# Side-chain replacements in a minibinder against a bacterial ABM domain

The target was a bacterial ABM domain-containing protein.

Target sequence: MSTVKSAERHIICEVRGQAAHRARVEELLLELVGPARAEAGCLYYDLYQQSDEPDTFYIVDGWASAEAVAEHAEHPNVTKVVERLLPLLEVPLKVTTSNRVSDPA

Starting minibinder: SLRRTMRRLARVARRLAEINPEAARQLDEVVHKIKDNEEGMRHVRAVIEQLERAPDELLLFIAKPGILFLRRYA

In silico complex, binder last:
């Protein structure tokens, strides 16, 4: 390992929508993608629907620093979308963090 | 048990208060309003567990949506 500590933060967010609201949940989550990718610290931001359980979505996103994550968490678009999203969910958002162990591409 | 859950809440709320005292108060408030709601308490425990596992810099990222979700049970 180099003497330079990785500043990156990598997140997987599981979003479990109520069955009646799948289409609206997807629509709301898609509203996050463009603005998030435009944030200066965003390395990637991708939305997936689980193949076997289509009411479940994953956001897989990476950030250049802890500061970038903090800015994202407070972003007005994130606040707006999350307020509309949460009443449509079956369970709370599940956030998992990880460290990149492979070399950069 | 409720008592164990409230102790766990107190610990994560103290960590969160170092970053955002208002969010910590809001988390404590919403959980206390829910504590007689069995379904709500299952979700409370899920949010607490995530906060316990998270690094400090992600506490607010988890807590704010968690608080907002939990309010529907208050």
């Amino acid at each position: 390992m180099s003497t330079v500590k990785s500043a990156e933060r990598h997140i997987i967010c599981e979003v479990r929508g109520q069955a009646a609201h799948r289409a609206r949940v997807e629509e709301l989550l898609l509203e996050l993608v463009g603005p998030a990718r435009a944030e200066a610290g965003c390395l990637y931001y991708d939305l997936y629907q689980q193949s076997d359980e289509p009411d479940t979505f994953y956001i897989v996103d990476g950030w250049a620093s802890a500061e970038a994550v903090a800015e994202h968490a407070e972003h007005p678009n994130v606040t707006k979308v999350v307020e509309r999203l949460l009443p449509l969910l079956e369970v709370p958002l599940k956030v998992t963090t990880s460290n990149r162990v492979s070399d950069p591409a | 048990s409720l008592r164990r859950t409230m102790r766990r809440l107190a610990r994560v709320a103290r960590r969160l208060a170092e970053i955002n005292p208002e969010a910590a108060r809001q988390l404590d408030e919403v959980v206390h309003k829910i504590k007689d709601n069995e379904e709500g308490m299952r979700h409370v425990r899920a949010v607490i567990e995530q906060l316990e596992r998270a690094p400090d810099e992600l506490l607010l990222f988890i807590a704010k949506p968690g608080i907002l979700f939990l309010r529907r049970y208050a």

Every structure and binding effect described here was predicted by computation, not measured.

## Binder helix 1 and the approach to helix 3

The first variant, D36G+E39R, had no expected effect on affinity. Binder Asp36 sat in a loop and Glu39 in helix 3, and neither position made a lasting contact with the target before or after, which probably explains why the change in charge went unfelt. The starting design remained the current lead.

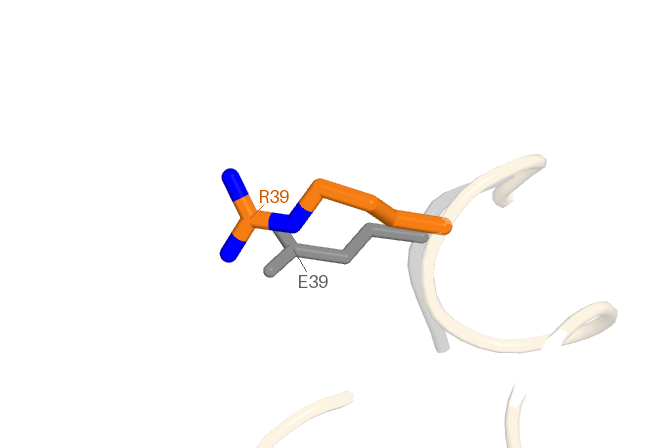
The E39R replacement, with the old side chain gray and the new one orange; target residues, blue in other close-ups, are too distant to appear. Throughout, dashed lines are the polar contacts of just the one model drawn; the description keeps to bonds found in a majority of the models.

Modelled with the target, the M6F variant seemed no different as a binder. Neither methionine nor phenylalanine engaged the target from this position in helix 1, and the replacement was not kept.

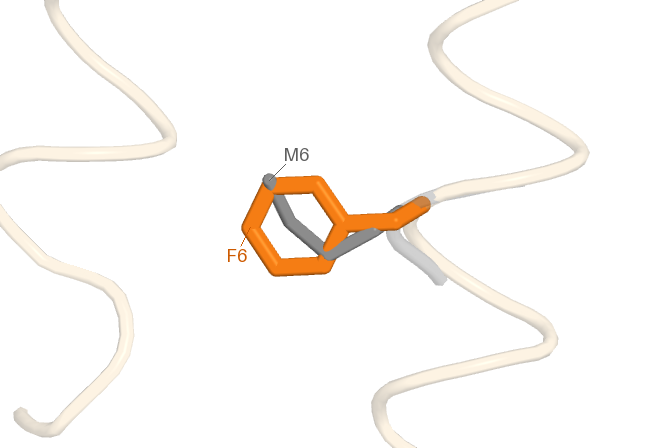
The M6F replacement, with no target residue near enough to draw.

With V12A included, the binder was predicted to track the current lead closely. Its Val12, also in helix 1, had no persistent target contact to lose, and alanine made none. Valine stayed.

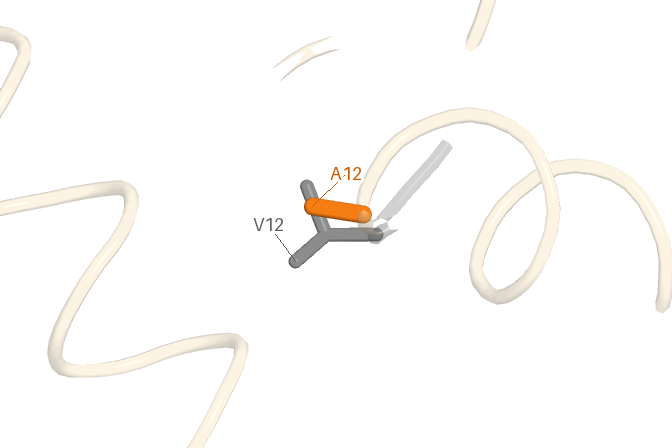
The V12A replacement, with no target residue in range.

## The target loop around Pro92 and the helix before it

With H43W installed, the design was computed to be an inferior binder. His43, in binder helix 3, lay against target Val91 and Pro92, and tryptophan met the same pair. Elsewhere, binder Glu57 gained packing against target Arg9. These contacts do not explain the decline, though the bulky indole may have fitted the loop less comfortably. The variant was dropped.

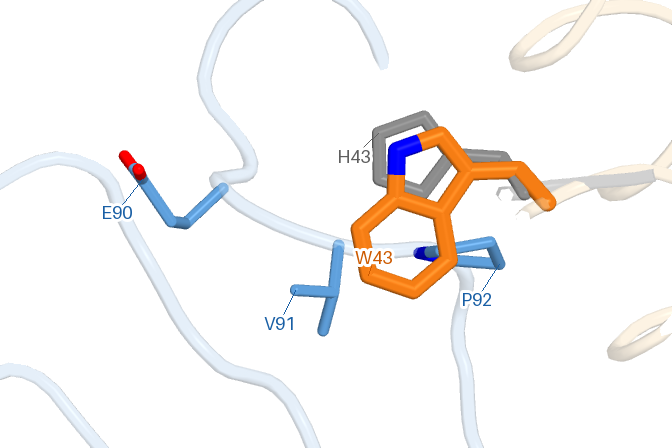
The H43W replacement beside target Glu90, Val91 and Pro92.

When F69G was introduced, predicted affinity fell sharply. Phe69, in binder helix 4, had covered target Leu89, Val91 and Pro92, a nonpolar patch well suited to an aromatic ring. Glycine held none of it, and the binder shifted: its His43 left target Val91 and its Phe61 left target Ile11 and Val95, while its Pro55, Glu57 and Leu58 found new partners. Lost hydrophobic burial was the likely cause, perhaps compounded by glycine loosening the helix. Phe69 was retained.

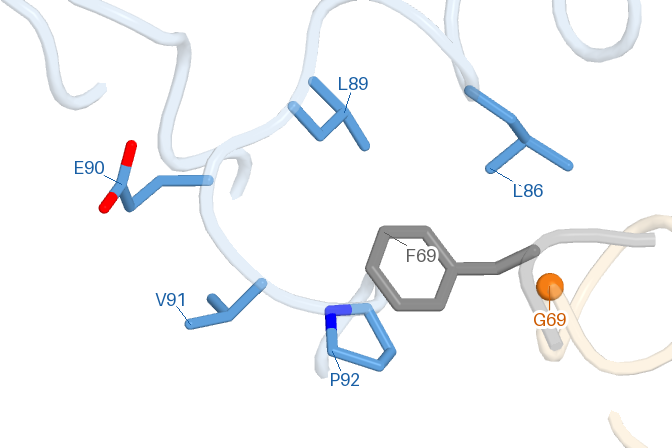
The F69G replacement with target Leu86, Leu89, Glu90, Val91 and Pro92.

The expected effect of L68F on affinity was detrimental. Leu68, in binder helix 4, rested on Glu83 and Leu86 of a target helix, whereas phenylalanine lay on Leu86 and Pro87. Binder Phe61 also lost target Ile11, and binder Pro55 reached target Thr97, suggesting that the larger ring altered how helix 4 was seated. Leucine stayed.

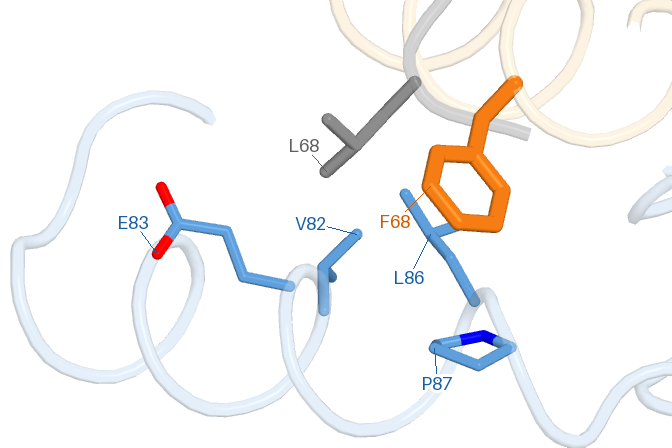
The L68F replacement against target Val82, Glu83, Leu86 and Pro87.

## Binder helix 4 across target Arg9, Glu74 and Val95

The L58K variant, modelled in the complex, appeared to be a far weaker binder. Binder Leu58 had packed against target Val69 and Thr97. Lysine kept Thr97 but gave up Val69 and lay against target Arg9. Trading a hydrophobic contact for two neighbouring positive charges plausibly accounted for the damage, and the current lead stood.

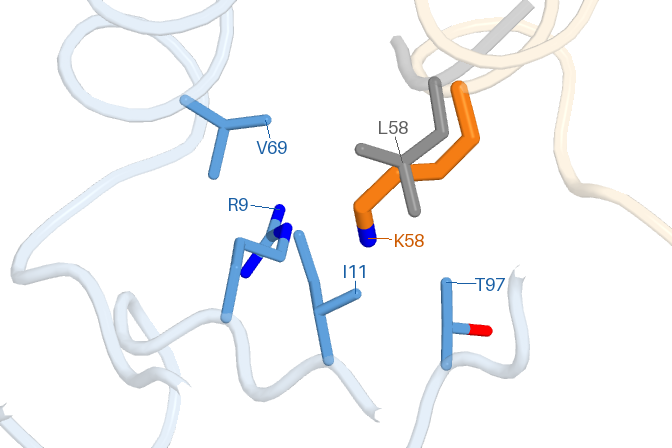
The L58K replacement among target Arg9, Ile11, Val69 and Thr97.

Carrying I62L+K64T, the binder was predicted to underperform the current lead. Leucine at binder position 62 still touched target Val95, as isoleucine had, but threonine could not replace the salt bridge from binder Lys64 to target Glu74. Binder Phe61 also slipped off target Ile11 and Val95, while binder Gln50 gained packing on Val95. Either the lost charge pair or the rearranged packing could have been responsible, and neither replacement was kept.

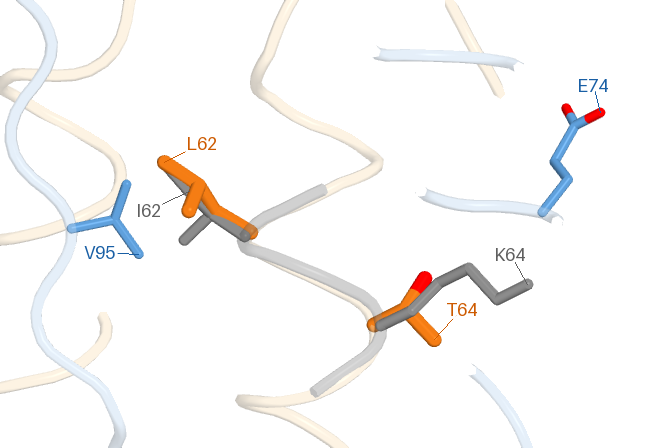
The I62L+K64T replacements with target Glu74 and Val95.

With I62V+L68V in place, the model gave an inferior binder. Both replacements shortened hydrophobic side chains on helix 4. Binder Val62 still reached target Val95, while binder Val68 kept target Leu86 but lost Glu83. Thinner packing and valine's modest helix propensity were both plausible causes, although the two positions could not be judged separately. The pair was discarded.

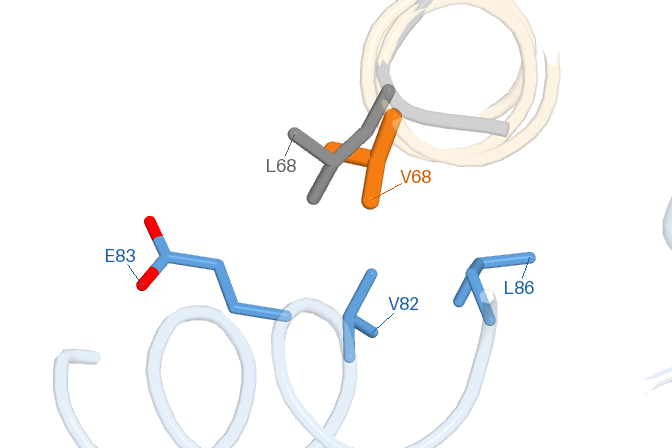
The L68V replacement beside target Val82, Glu83 and Leu86.

On introduction of L60H, computed affinity rose. Binder Leu60 only grazed target Glu74, and histidine did little more. The gains appeared elsewhere: binder Pro55 settled on target Thr97, and binder Lys64 hydrogen-bonded to the backbone of target Ala73. A polar ring may be a better neighbour for a carboxylate than leucine is, but the direct contacts did not establish this. The L60H variant became the current lead, and the following variants were built on it.

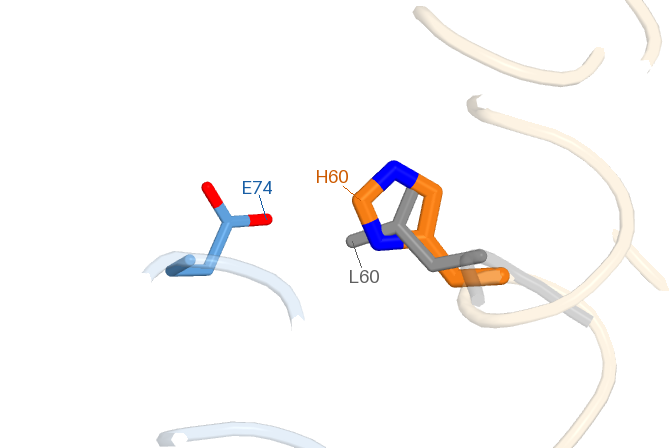
The L60H replacement near target Glu74.

## Binder helices 3 and 4 at target Pro92

The predicted effect of V47N on affinity was strongly detrimental. Val47, in binder helix 3, sat against target Pro92. Asparagine stayed in contact, but offered a polar amide to a ring with no hydrogen-bonding groups in its side chain, probably paying to shed water for little return. Nearby, binder Gln50 lost its packing on target Lys94. Valine was retained.

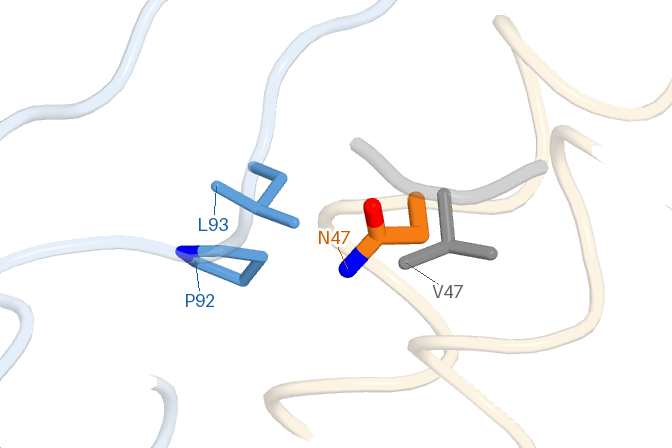
The V47N replacement with target Pro92 and Leu93.

In the modelling, the F69I variant looked a much weaker binder. Where binder Phe69 had spanned target Leu89, Val91 and Pro92, the variant could not be placed reliably on the target at all, so its contacts were unknown. Together with the glycine result, this suggested that the site needed the reach or flat face of the ring as well as hydrophobicity. The current lead was unchanged.

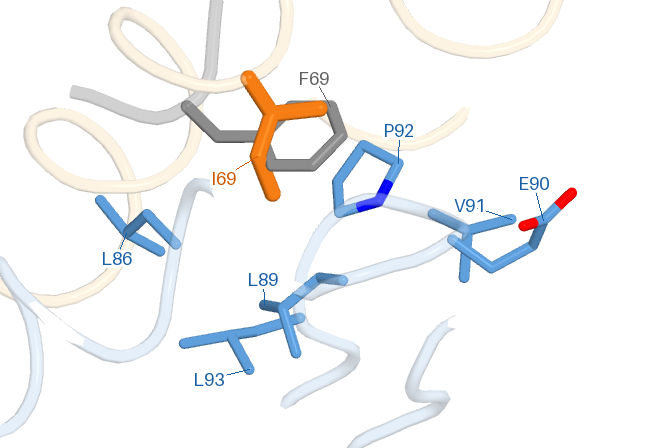
The F69I replacement with target Leu86 and the loop from Leu89 to Leu93.

With E57V+F69R included, the binder was expected to fall far short of the current lead. Valine removed the charge of binder Glu57, which had formed a salt bridge with target Arg9 and touched Ala66, while arginine put a charge where binder Phe69 had met the nonpolar loop. Again no trustworthy arrangement emerged. Losing Phe69 might have been enough, given its other replacements, so the worth of the salt bridge stayed uncertain. Both were dropped.

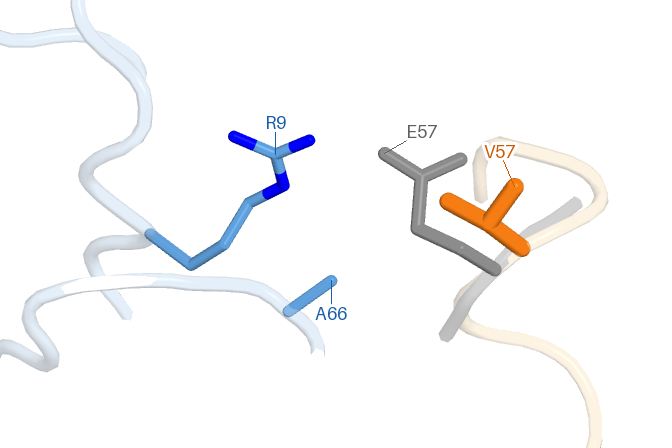
The E57V replacement near target Arg9 and Ala66, with the variant superimposed on the earlier design's pose.

## The hydrophobic face of binder helix 4

With H43I+F61W installed, the design was predicted to be a markedly inferior binder. Isoleucine at binder position 43 kept target Pro92 but lost Val91. Binder Phe61 had nestled among target Ile11, Val69, Ala73 and Val95, bridging strands and helix, whereas tryptophan touched only Ala73 and Val78. The larger ring may not have fitted against the strands, though either replacement could have contributed. Neither went forward.

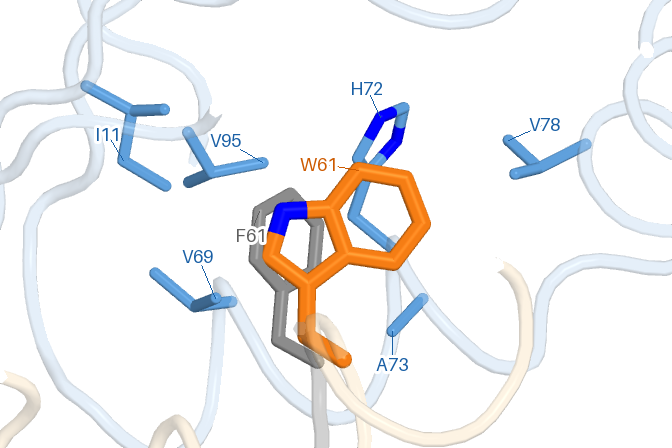
The F61W replacement among target Ile11, Val69, His72, Ala73, Val78 and Val95.

Once L58R+L68I was introduced, modelled affinity dropped steeply. Arginine at binder position 58 kept target Thr97, lost Val69 and brought its charge close to target Arg9. Isoleucine at position 68 held target Leu86 but not Glu83. The binder's Gln50, Pro55 and Glu57 also lost packing, although its Phe69 and Arg72 gained contacts. The resemblance to L58K pointed to charge repulsion, without clearing L68I, and the variant was set aside.

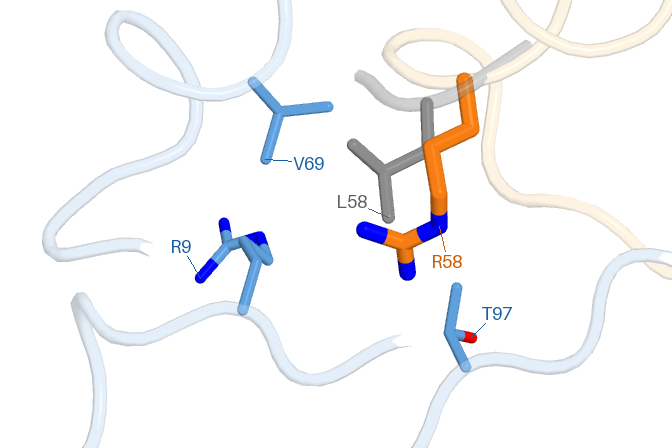
The L58R replacement beside target Arg9, Val69 and Thr97.

The computed effect of F61Y+L68F on affinity was severely detrimental. Tyrosine at binder position 61 left target Ile11, Val69 and Val95 to lie along Ala70, Ala73 and Glu74, perhaps because its hydroxyl was unwelcome in the nonpolar site. Binder Phe68 kept leucine's partners, target Glu83 and Leu86, but the contacts gained with L60H disappeared. L68F alone had done less harm in the starting design, which suggested that tyrosine added to the loss. The current lead stood.

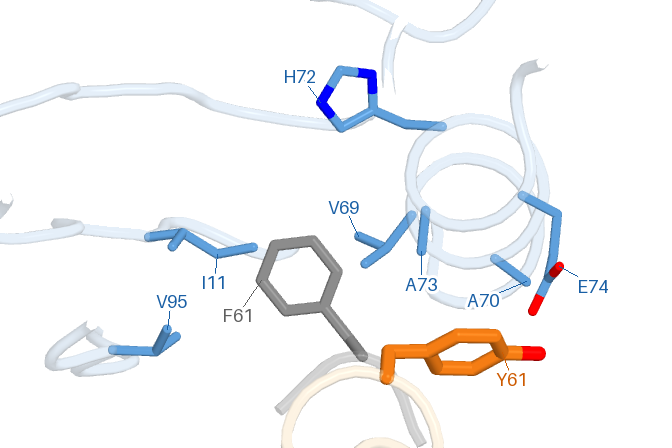
The F61Y replacement with target residues including Ile11, Val69, Ala70, Ala73, Glu74 and Val95.

## The target surface from Leu86 to Pro92

The H43M+P65S variant, modelled with the target, seemed a stronger binder. Methionine at binder position 43 covered target Val91 and Pro92 as histidine had, but with a flexible, less polar side chain. Serine replaced a proline within binder helix 4, possibly relaxing it, and touched target Leu86 instead of Leu93. Binder His60 now hydrogen-bonded to target Glu74, while binder Glu57 and Phe61 gained target Val69 and Val82, respectively. In exchange, binder Gln50 lost its hydrogen bond to the backbone of target Leu93, and binder Leu58 and Phe61 lost target Thr97 and Ile11. Neither replacement could be credited alone, and both were carried into the current lead.

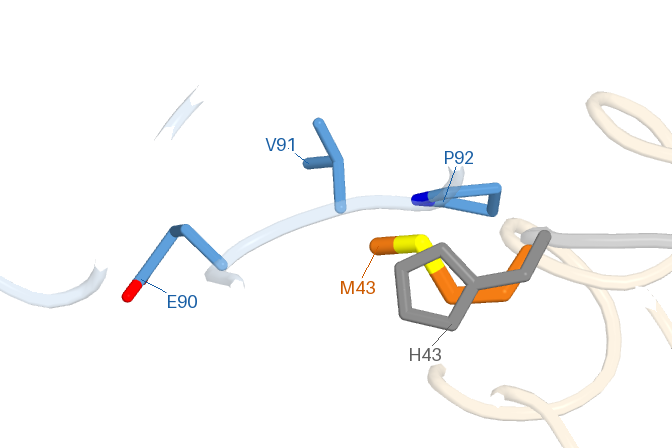
The H43M replacement beside target Glu90, Val91 and Pro92.

With R72L added, the binder was predicted to perform about as well as the current lead. Arg72, in binder helix 4, had hydrogen-bonded to the backbone of target Leu86 and Leu89, whereas leucine leaned on Pro87. Binder Ala46 gained target Pro92, binder Phe69 traded target Glu90 for Leu86, and binder Ser65 lost Leu86. New nonpolar packing may have offset the missing hydrogen bonds. Arginine was kept.

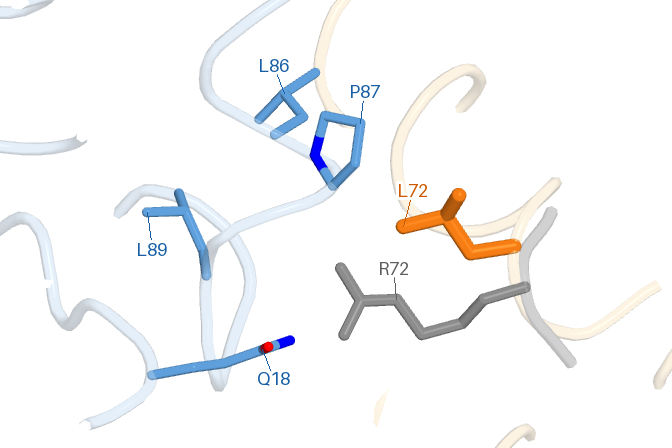
The R72L replacement with target Gln18, Leu86, Pro87 and Leu89.

## The interface as a whole

The best design overall carried H43M+L60H+P65S. It was predicted to bind far better than the starting design, and its interface was modelled with confidence.

Final minibinder: SLRRTMRRLARVARRLAEINPEAARQLDEVVHKIKDNEEGMRMVRAVIEQLERAPDELLHFIAKSGILFLRRYA

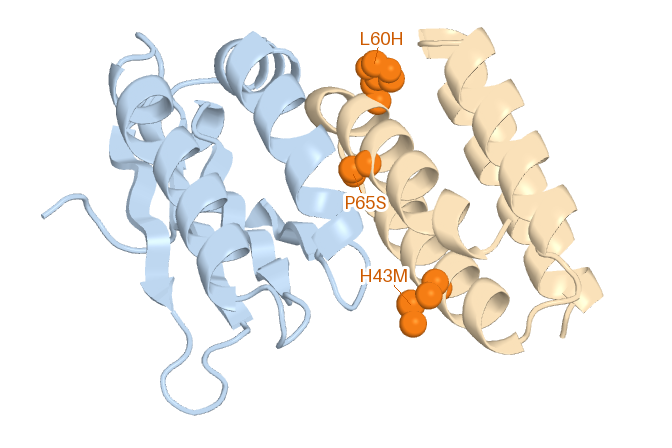
The final complex, with the target pale blue, the binder pale orange and the side chains that differ from the start as orange spheres.

The predictions favored closely fitted hydrophobic side chains on two parts of the target. On the loop from Leu89 to Pro92, the binder did best with phenylalanine at 69 and nonpolar valine at 47. Where the target's strands met its helices, around Ile11, Val69 and Ala73, they favored leucine at binder position 58 and phenylalanine at 61, although Phe61 was only ever replaced alongside another residue. Binder Leu68 on target Leu86 and, less certainly, binder Ile62 on target Val95 supported this core.

Around it, the best model paired binder Glu57 with target Arg9, binder His60 with target Glu74, and binder Gln50 with the backbone of target Val95. Of these residues, only His60 was shown to help on its own. Binder Met43 and Ser65 were favored as a pair, and position 72 accepted either arginine or leucine. The predictions argued against positive charge at binder position 58 beside target Arg9, a polar amide at 47, removal of the ring at 69, bulkier aromatics at 43 or 68, and probably a larger or hydroxylated ring at 61.